Interviewer: The starting design is an antibody Fv directed at a VapC family toxin from a type II toxin-antitoxin system of Nostocales.

The target: MSIYILDTNIVTLLQHEDNQIIQRIRVVDSSNIFVTTITLEEQLKGRLAIINKCNSNQNLQGLASAHRNLKLTQNFFCSLNLLEFNEAACECYKKLRQQKINRGSQDLRIAAIALVNRAIVVTQNRQDFKKVPDLSIEDWTR

The starting design: VH: EVTLKESGPALVKPTQTLTLTCTFSGFLSRTREIDIGWIRQPPGKALEWLANIRWSGDKFYNPSLKNRLTISKDTSKNQVVLTMTNMDPVDTATYYCARVYAGVIQVWGQGTMVTVSS VL: DIQMTQSPSSLSASVGDRVTITCLASEDITGELAWYQQKPGKAPKLLIYAADGLYSGVPSRFSGSGSGTDYTLTISSLQPEDFATYYCQQHLALPLTFGGGTKVEIK

A model of the two together, with the target as the first chain:
Amino acid sequence: MSIYILDTNIVTLLQHEDNQIIQRIRVVDSSNIFVTTITLEEQLKGRLAIINKCNSNQNLQGLASAHRNLKLTQNFFCSLNLLEFNEAACECYKKLRQQKINRGSQDLRIAAIALVNRAIVVTQNRQDFKKVPDLSIEDWTR
Amino acid sequence: EVTLKESGPALVKPTQTLTLTCTFSGFLSRTREIDIGWIRQPPGKALEWLANIRWSGDKFYNPSLKNRLTISKDTSKNQVVLTMTNMDPVDTATYYCARVYAGVIQVWGQGTMVTVSS
Amino acid sequence: DIQMTQSPSSLSASVGDRVTITCLASEDITGELAWYQQKPGKAPKLLIYAADGLYSGVPSRFSGSGSGTDYTLTISSLQPEDFATYYCQQHLALPLTFGGGTKVEIK
Repeated sequence: MSIYILDTNIVTLLQHEDNQIIQRIRVVDSSNIFVTTITLEEQLKGRLAIINKCNSNQNLQGLASAHRNLKLTQNFFCSLNLLEFNEAACECYKKLRQQKINRGSQDLRIAAIALVNRAIVVTQNRQDFKKVPDLSIEDWTR
Repeated sequence: EVTLKESGPALVKPTQTLTLTCTFSGFLSRTREIDIGWIRQPPGKALEWLANIRWSGDKFYNPSLKNRLTISKDTSKNQVVLTMTNMDPVDTATYYCARVYAGVIQVWGQGTMVTVSS
Repeated sequence: DIQMTQSPSSLSASVGDRVTITCLASEDITGELAWYQQKPGKAPKLLIYAADGLYSGVPSRFSGSGSGTDYTLTISSLQPEDFATYYCQQHLALPLTFGGGTKVEIK
């Protein structure tokens, strides 16, 4: 059976329960839907940046909400199948970099995870992911 | 499809308690940090956030209305209930329930108009 | 509470025009801003979240930008179906607060 890796933008749509994403997830066995530590890192970085800014501004109401959102992010990822950027993915990423594939490093790392797991990347950014050789891509918003 | 529908009285007399029910369906996951919230809009006026309830049971109220609002859930019926005491003609508004995530109001119900008059 | 000030309160434009709507927050909201479209007699619909995140199904002619206290919604080429009132809303802190709205009328 096919396994799917959601890119960071698709994960955000899922968190917002976008109707198109939800409809596609319902027809796929949830055990075959994965997210990555690359996306987790990106979202945690955003949450921590807001916490830091609220502290600098001495904004206690914002700080309380920022911590609430940090907890929300942790709980969301704890409920999902999470793939790591492991040693095999690192080697795949190095090879993709050596082929001069001009992608942002975060997207290229997601692609590497997908390749080593023989997974389909779910993304709205087909044009950029198409540049990665042998990568299977779907856009669940179309 | 994620949907929400408000139900409750169209007319309430001053000093009475308003009870509104939000029935929702189509939500994919049981993420414990989903909020169902209530927002109102008086005719021709701006939107005002009232309250949220989280799947985990946490409740959040607009401080300006905190003494008048109670929000609760019945997960077996996919319902959230808002109660607002001591209604006044200034509370005349369309009341929306909504799915809220990290403060972003993603999906709105169609709204129910509540008129407060003698 | 974080106050949101929208400008202009109304505008008229022709089909094809570039339309810009501004939202000012009373304090730094760190990009935690959403935009909604509301047509008469209908509930609002989410267009943009987190200042520049386009919600699925929203036409690409809609875009958001800004940081700190200053945020902008842009419609690159106004269409007849874009006749509506637009609201900004900060999602940094409770209580969640909205701008007063901008009514876009087509000439």

How does one sit on the other?

Designer: Every structure and binding effect here is computed, and none is measured. Binder residues carry H: or L: for the heavy or light chain, target residues have no prefix, and numbering runs sequentially along each chain, not by an antibody scheme.

The site is mostly helical. CDR-H3 lies over Gln15, His16 and Glu17, with CDR-L2 alongside at Leu13, Asp18 and Gln20. CDR-H1 reaches Ile22, Ile25, Leu72 and Asn75, and CDR-H2 meets Arg68. CDR-L1 covers Ile50, Lys53 and Asn59, and CDR-L3 touches Gln61. Each round is built on and compared with the reference, meaning the best design so far.

Interviewer: Do H:Thr31→Trp and L:Asp28→Tyr together reduce predicted binding?

Designer: Yes, they reduce it sharply. In the reference, H:Thr31 in CDR-H1 only grazes Phe76, while L:Asp28 in CDR-L1 forms a salt bridge with Lys53. The variant cannot be placed reliably on the target. Two bulky rings may be hard to accommodate, and tyrosine gives up the charge, but their effects cannot be separated. Neither is kept.

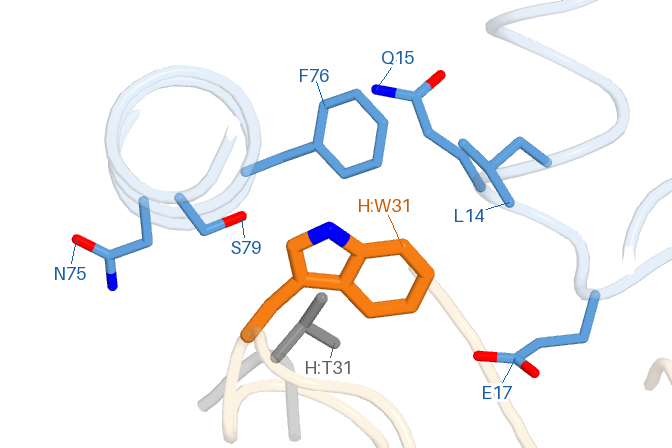
H:Thr31→Trp is shown near Phe76, Asn75 and Ser79, with the old side chain gray, the new one orange and target residues blue. Each close-up shows one of several predicted models, with close polar atoms joined by dashes; some don't hold up in repeat predictions, and the text doesn't count them.

Interviewer: Is the combination of H:Gly26→Pro, H:Leu28→Asn, H:Glu33→Val and H:Arg99→Ala deleterious to binding?

Designer: Yes, it is predicted to be severely deleterious, and the reference stands. In CDR-H1, the H:Gly26 backbone hydrogen-bonds to Arg26, H:Leu28 rests against Ile22 and Ile25, and H:Glu33 contacts Leu72 and bonds to Asn75. In CDR-H3, H:Arg99 pairs with Glu17. No dependable arrangement emerges afterwards. Losing that charge pair or putting a polar amide against two isoleucines could each contribute.

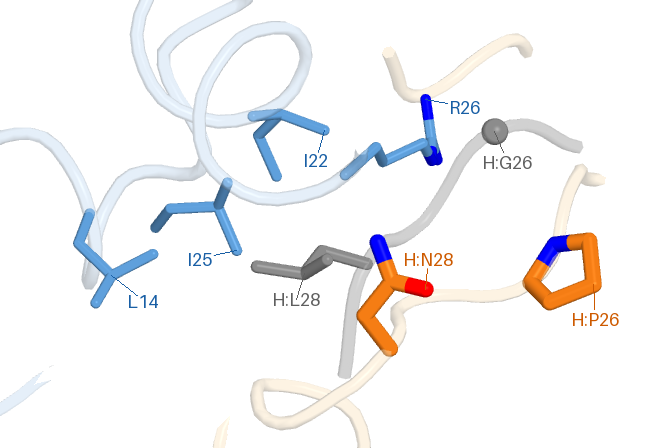
H:Leu28→Asn and H:Gly26→Pro are laid onto the reference pose beside Leu14, Ile22, Ile25 and Arg26.

Interviewer: Suppose H:Arg32→Asn were present. Would this become a poorer binder?

Designer: No, it is expected to be about as good as before. Neither residue at this CDR-H1 position makes a lasting target contact here, so the positive charge seems dispensable. The reference is unchanged.

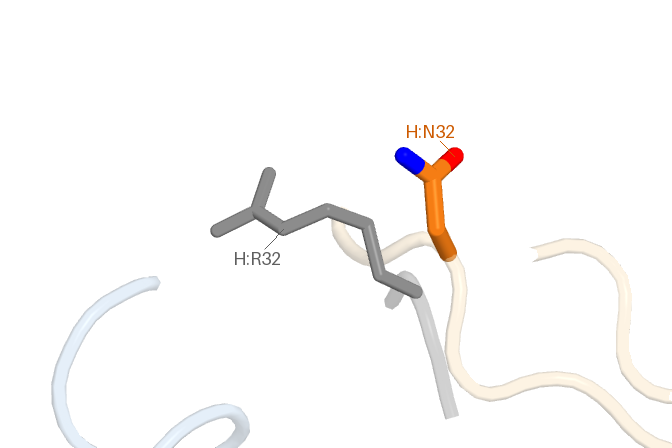
H:Arg32→Asn is shown with no target residue close enough to draw.

Interviewer: Does L:Tyr49→Leu reduce binding to the target?

Designer: Yes, computed binding falls a long way, so tyrosine stays. This framework residue lies against Thr12 and His16. Leucine touches both and adds Leu13, but the whole binder shifts. The light chain gains contacts, including a salt bridge from L:Glu32 to Arg47, while the backbone hydrogen bonds from H:Val2 to Asn19 and H:Gly26 to Arg26 disappear. The flat ring may set the binder's seating in a way a branched side chain cannot.

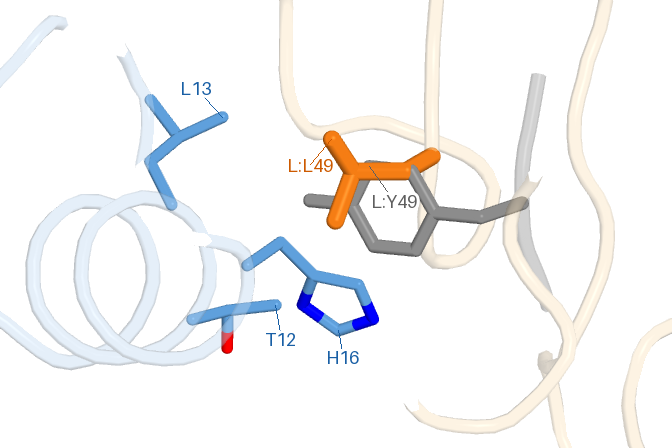
L:Tyr49→Leu appears with Thr12, Leu13 and His16.

Interviewer: Is it deleterious to combine H:Glu33→Val, H:Tyr101→Phe, L:Ala93→Asp and L:Leu94→Asp?

Designer: Yes, strongly so in the prediction, and the set is dropped. In the reference, H:Glu33 hydrogen-bonds to Asn75, as H:Tyr101 in CDR-H3 does to Gln15, and neither new side chain can do that. In CDR-L3, L:Ala93 meets Gln61, and L:Leu94 skims Gln61, Ser65 and Arg68. Adjacent carboxylates might be costly there, but without a trustworthy placement the cause remains open.

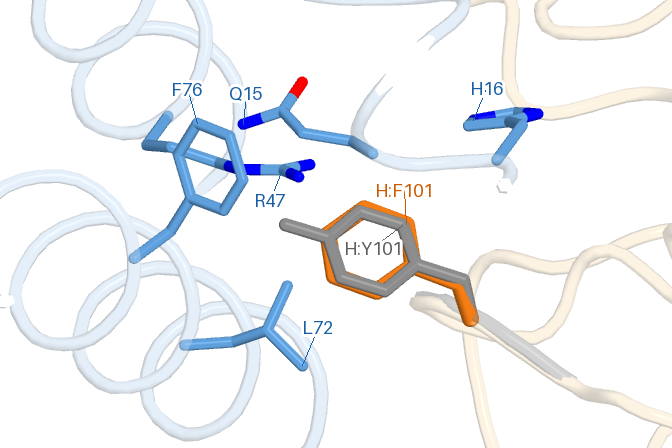
H:Tyr101→Phe is laid onto the reference pose among Gln15, His16, Arg47, Leu72 and Phe76.

Interviewer: Suppose H:Arg99→Asp were the only replacement. Would the binder be poorer?

Designer: Yes, a far poorer one is predicted. The arginine hydrogen-bonds to the Gln15 backbone and lies along Glu17, forming a salt bridge. With aspartate, no convincing complex is found. It is much shorter and would bring a negative charge towards Glu17, probably turning attraction into repulsion. Arginine stays.

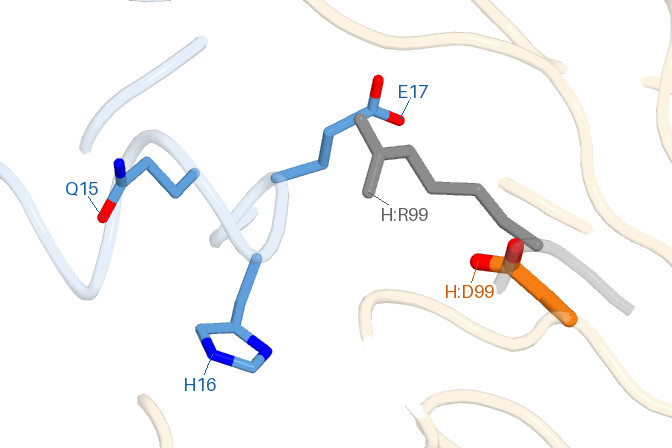
H:Arg99→Asp is shown beside Gln15, His16 and Glu17.

Interviewer: Does H:Tyr101→Phe alone reduce binding?

Designer: Yes, it reduces predicted binding. The ring still sits against Gln15 and Leu72, but the hydrogen bond to Gln15 goes with the hydroxyl. Elsewhere, H:Val2 loses its bond to Asn19, while L:Leu92 gains contacts with Gly62 and Ser65. The hydroxyl appears to add something beyond the ring's packing, and tyrosine is retained.

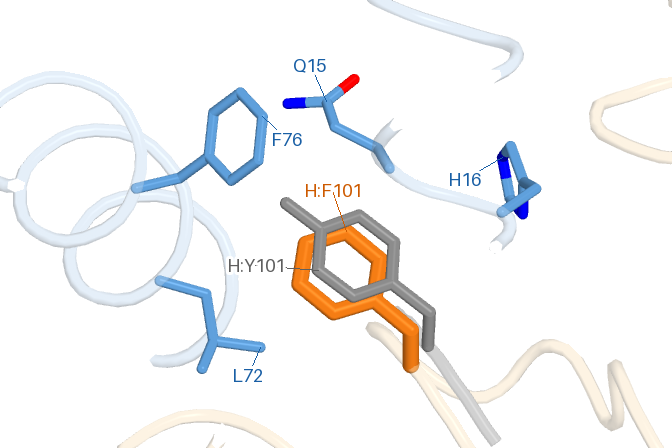
H:Tyr101→Phe appears with Gln15, His16, Leu72 and Phe76.

Interviewer: Are H:Asp35→Met and L:Thr30→Phe together deleterious to binding?

Designer: No, they are predicted to be advantageous, and this becomes the reference. In CDR-L1, L:Thr30 touches Lys53, whereas phenylalanine spreads across Lys53, Cys54 and Asn57, although the salt bridge from L:Asp28 to Lys53 is lost. Broader nonpolar contact may outweigh that loss. Neither H:Asp35 nor H:Met35 keeps contact with the target, but an indirect effect is possible, so the credit stays with the pair.

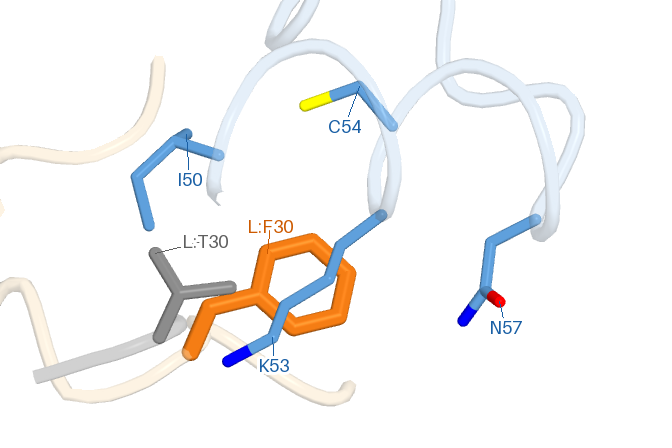
L:Thr30→Phe is shown with Ile50, Lys53, Cys54 and Asn57.

Interviewer: Suppose L:Tyr55→Leu were added. Would that make a poorer binder?

Designer: No, a better one by prediction, and it is carried forward. This CDR-L2 tyrosine leans on His16 and hydrogen-bonds to its backbone, while leucine only brushes Leu13 and His16. Next door, L:Ser56 gains a hydrogen bond to Gln20 and trades packing against Asp18 for Thr141, and H:Arg54 comes near the similarly charged Lys71. The loop may settle more comfortably, but the contacts do not clearly explain the gain.

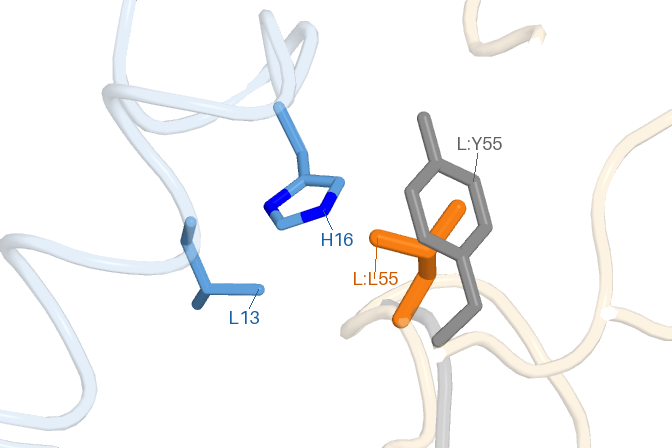
L:Tyr55→Leu appears beside Leu13 and His16.

Interviewer: Does H:Gln106→Ser reduce binding?

Designer: No, it increases modelled binding and joins the reference. This CDR-H3 glutamine bonds to the Gln15 backbone and rests on His16. Serine gives up that bond but keeps the His16 contact, and H:Val107 now reaches Glu17. A smaller side chain plausibly lets the loop fit this stretch more closely.

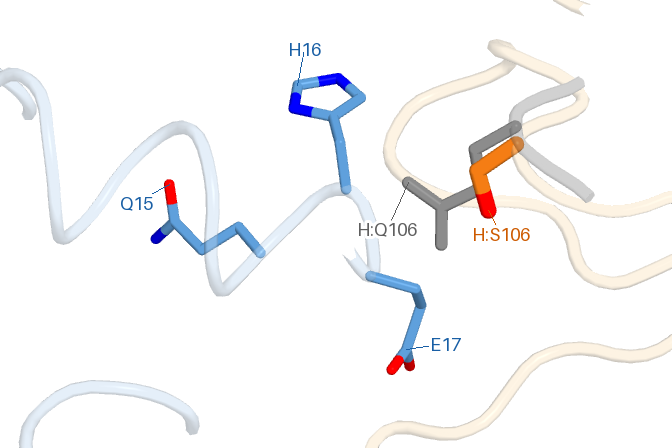
H:Gln106→Ser is shown with Gln15, His16 and Glu17.

Interviewer: Is H:Arg99→Gln with H:Tyr101→Leu deleterious?

Designer: Yes, the computed loss is large, and neither is adopted. In the reference, these residues hydrogen-bond to Gln15 and between them cover His16, Glu17 and Leu72. The variant has no well-defined position on the target. Glutamine lacks the charge for Glu17, and leucine lacks both ring and hydroxyl, which fits the earlier single replacements at these positions.

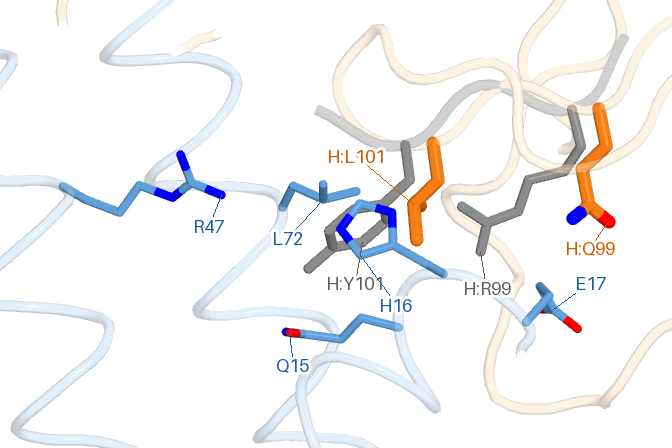
H:Tyr101→Leu and H:Arg99→Gln appear among Gln15, His16, Glu17, Arg47 and Leu72.

Interviewer: Suppose H:Arg30→Lys, H:Arg32→Asn, H:Glu33→Val and L:Phe30→Ile were all present. Would the binder be poorer?

Designer: No, a better one is predicted, and all four enter the reference. H:Lys30 lies against Ser79, where arginine made a backbone hydrogen bond. H:Asn32 now touches Asn75 and forms a backbone hydrogen bond with it. H:Val33 gives up glutamate's bond to Asn75 but adds Phe76 to its contacts with Leu72 and Asn75, a largely nonpolar patch that may suit valine. L:Ile30 keeps Lys53 and exchanges Cys54 and Asn57 for Ile50.

Elsewhere, H:Ser29 bonds to Glu17 and L:Asp28 to Asn57, H:Arg54 is no longer close to the positive Arg68 and Lys71, and H:Val107 leaves Glu17. No single replacement can claim the gain. H:Arg32→Asn was neutral alone, and H:Glu33→Val belonged to two much poorer combinations, so a group's result need not describe its members.

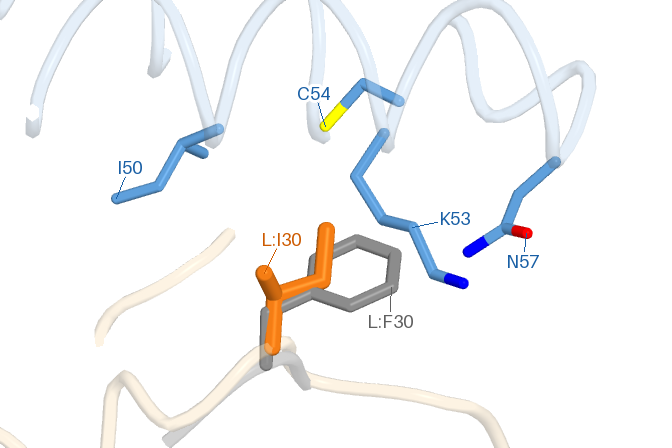
L:Phe30→Ile is shown with Ile50, Lys53, Cys54 and Asn57.

Interviewer: Does H:Ser29→Ala reduce binding?

Designer: No, predicted binding holds. This CDR-H1 position loses its hydrogen bond to Glu17 and retains only a faint contact, while H:Val107 returns to that glutamate. The bond seems either minor or compensated. The reference keeps serine.

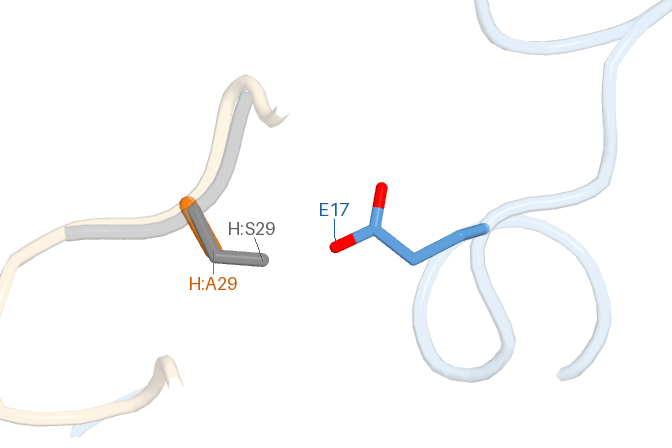
H:Ser29→Ala appears beside Glu17.

Interviewer: Is H:Ser29→Ala deleterious when paired with H:Phe60→Tyr?

Designer: No, the pair is computed to be neutral, and the reference stands. Alanine again loses the Glu17 bond. In CDR-H2, tyrosine keeps phenylalanine's contact with Arg68 and adds a hydrogen bond to it. That brings no evident benefit, perhaps because water serves those groups about as well.

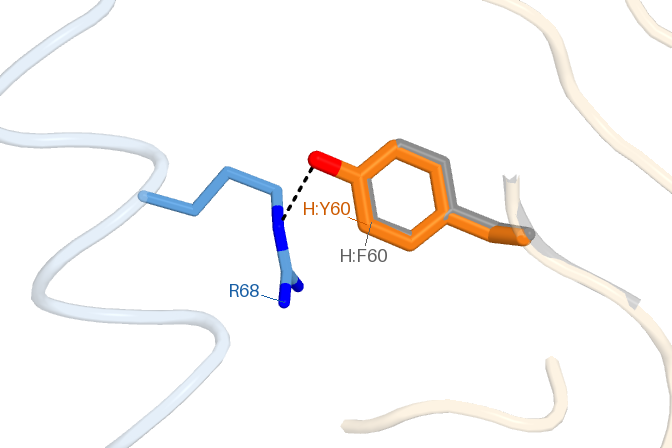
H:Phe60→Tyr is shown next to Arg68.

Interviewer: Suppose a round brought H:Leu28→Ala, H:Arg54→Asp, H:Tyr101→Pro and L:Leu92→Val. Would the binder be poorer?

Designer: Yes, it is expected to be much poorer, and none is kept. H:Ala28 loses Ile22 and Ile25 and scarcely reaches Arg26. H:Pro101 retains His16 but loses Gln15 and Leu72. Two previously marginal positions gain: H:Asp54 in CDR-H2 forms a salt bridge with Arg68, and L:Val92 in CDR-L3 sits against Ile50 and Lys53. The binder shifts, making CDR-L1 bonds to Lys53 and Asn57 while losing CDR-H1 contacts with Arg26 and Glu17. The new contacts apparently cannot replace the old ones.

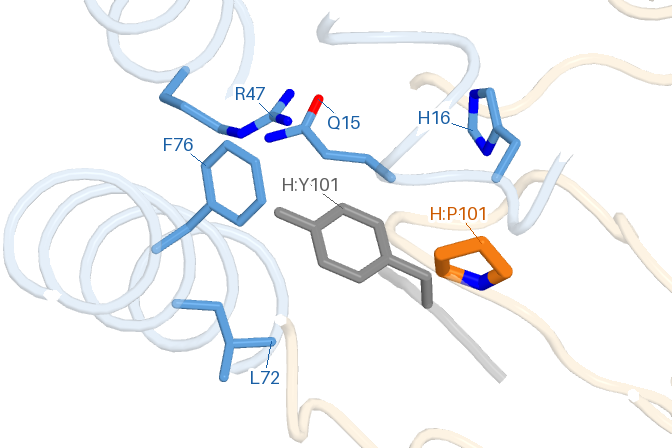
H:Tyr101→Pro appears among Gln15, His16, Arg47, Leu72 and Phe76.

Interviewer: Do H:Ser29→Ala, H:Tyr101→Phe, L:Leu92→Gly and L:Leu94→Asp together reduce binding?

Designer: Yes, they greatly reduce predicted binding, so the reference remains. H:Ala29 loses the bond to Glu17, and H:Phe101 the bond to Gln15, although its ring contacts persist. L:Gly92 only grazes Gly62 and Ser65. L:Asp94 gains a salt bridge with Arg68, but H:Arg54 also approaches that arginine, and L:Glu27 loses its bond to Asn59. The missing tyrosine hydroxyl probably contributes, since its removal hurt alone, and glycine may loosen CDR-L3.

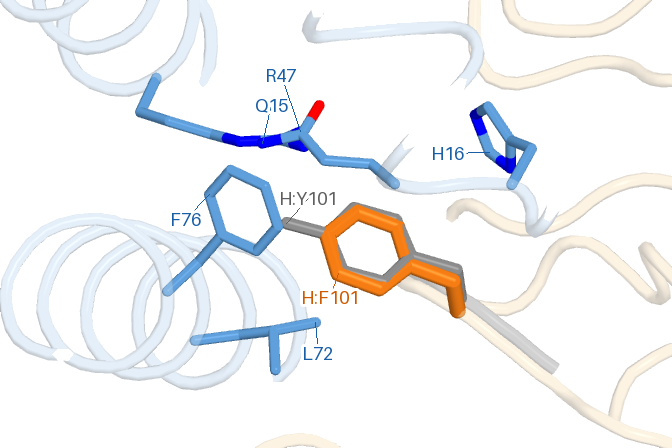
H:Tyr101→Phe is shown with Gln15, His16, Arg47, Leu72 and Phe76.

Interviewer: Which design ranks highest overall?

Designer: The reference from round twelve, with far better predicted binding than the start and a confidently modelled interface. It carries H:Arg30→Lys, H:Arg32→Asn, H:Glu33→Val, H:Asp35→Met, H:Gln106→Ser, L:Thr30→Ile and L:Tyr55→Leu.

Its sequence: VH: EVTLKESGPALVKPTQTLTLTCTFSGFLSKTNVIMIGWIRQPPGKALEWLANIRWSGDKFYNPSLKNRLTISKDTSKNQVVLTMTNMDPVDTATYYCARVYAGVISVWGQGTMVTVSS VL: DIQMTQSPSSLSASVGDRVTITCLASEDIIGELAWYQQKPGKAPKLLIYAADGLLSGVPSRFSGSGSGTDYTLTISSLQPEDFATYYCQQHLALPLTFGGGTKVEIK

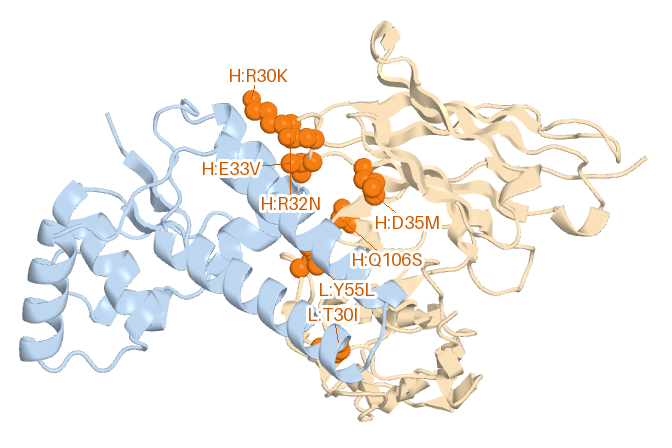
The whole final complex shows the target in pale blue and the binder in pale orange, with side chains that differ from the start as orange spheres.

Interviewer: What does this target want from a binder?

Designer: Above all, the predictions favor a precise hold on Gln15, His16 and Glu17. That means a long, positive side chain at H:99, a ring with a hydroxyl at H:101, and tyrosine at L:49 against Thr12 and His16. Nearby they favor smaller residues, serine at H:106 and leucine at L:55. Single replacements support each of these.

Less certainly, because the evidence comes from combinations, they favor nonpolar side chains at H:28 against Ile22 and Ile25, at H:33 against Leu72 and Phe76, and at L:30 beside Ile50 and Lys53. Hydroxyls at H:29 and H:60 look optional.

They argue against a negative charge at H:99 and against removing the rings at H:101 or L:49. Acidic residues in CDR-L3, and bulky rings at H:31 and L:28, appear only in poorly ranked combinations. A new salt bridge is not enough to rescue predicted binding when the binder also shifts or loses its established contacts.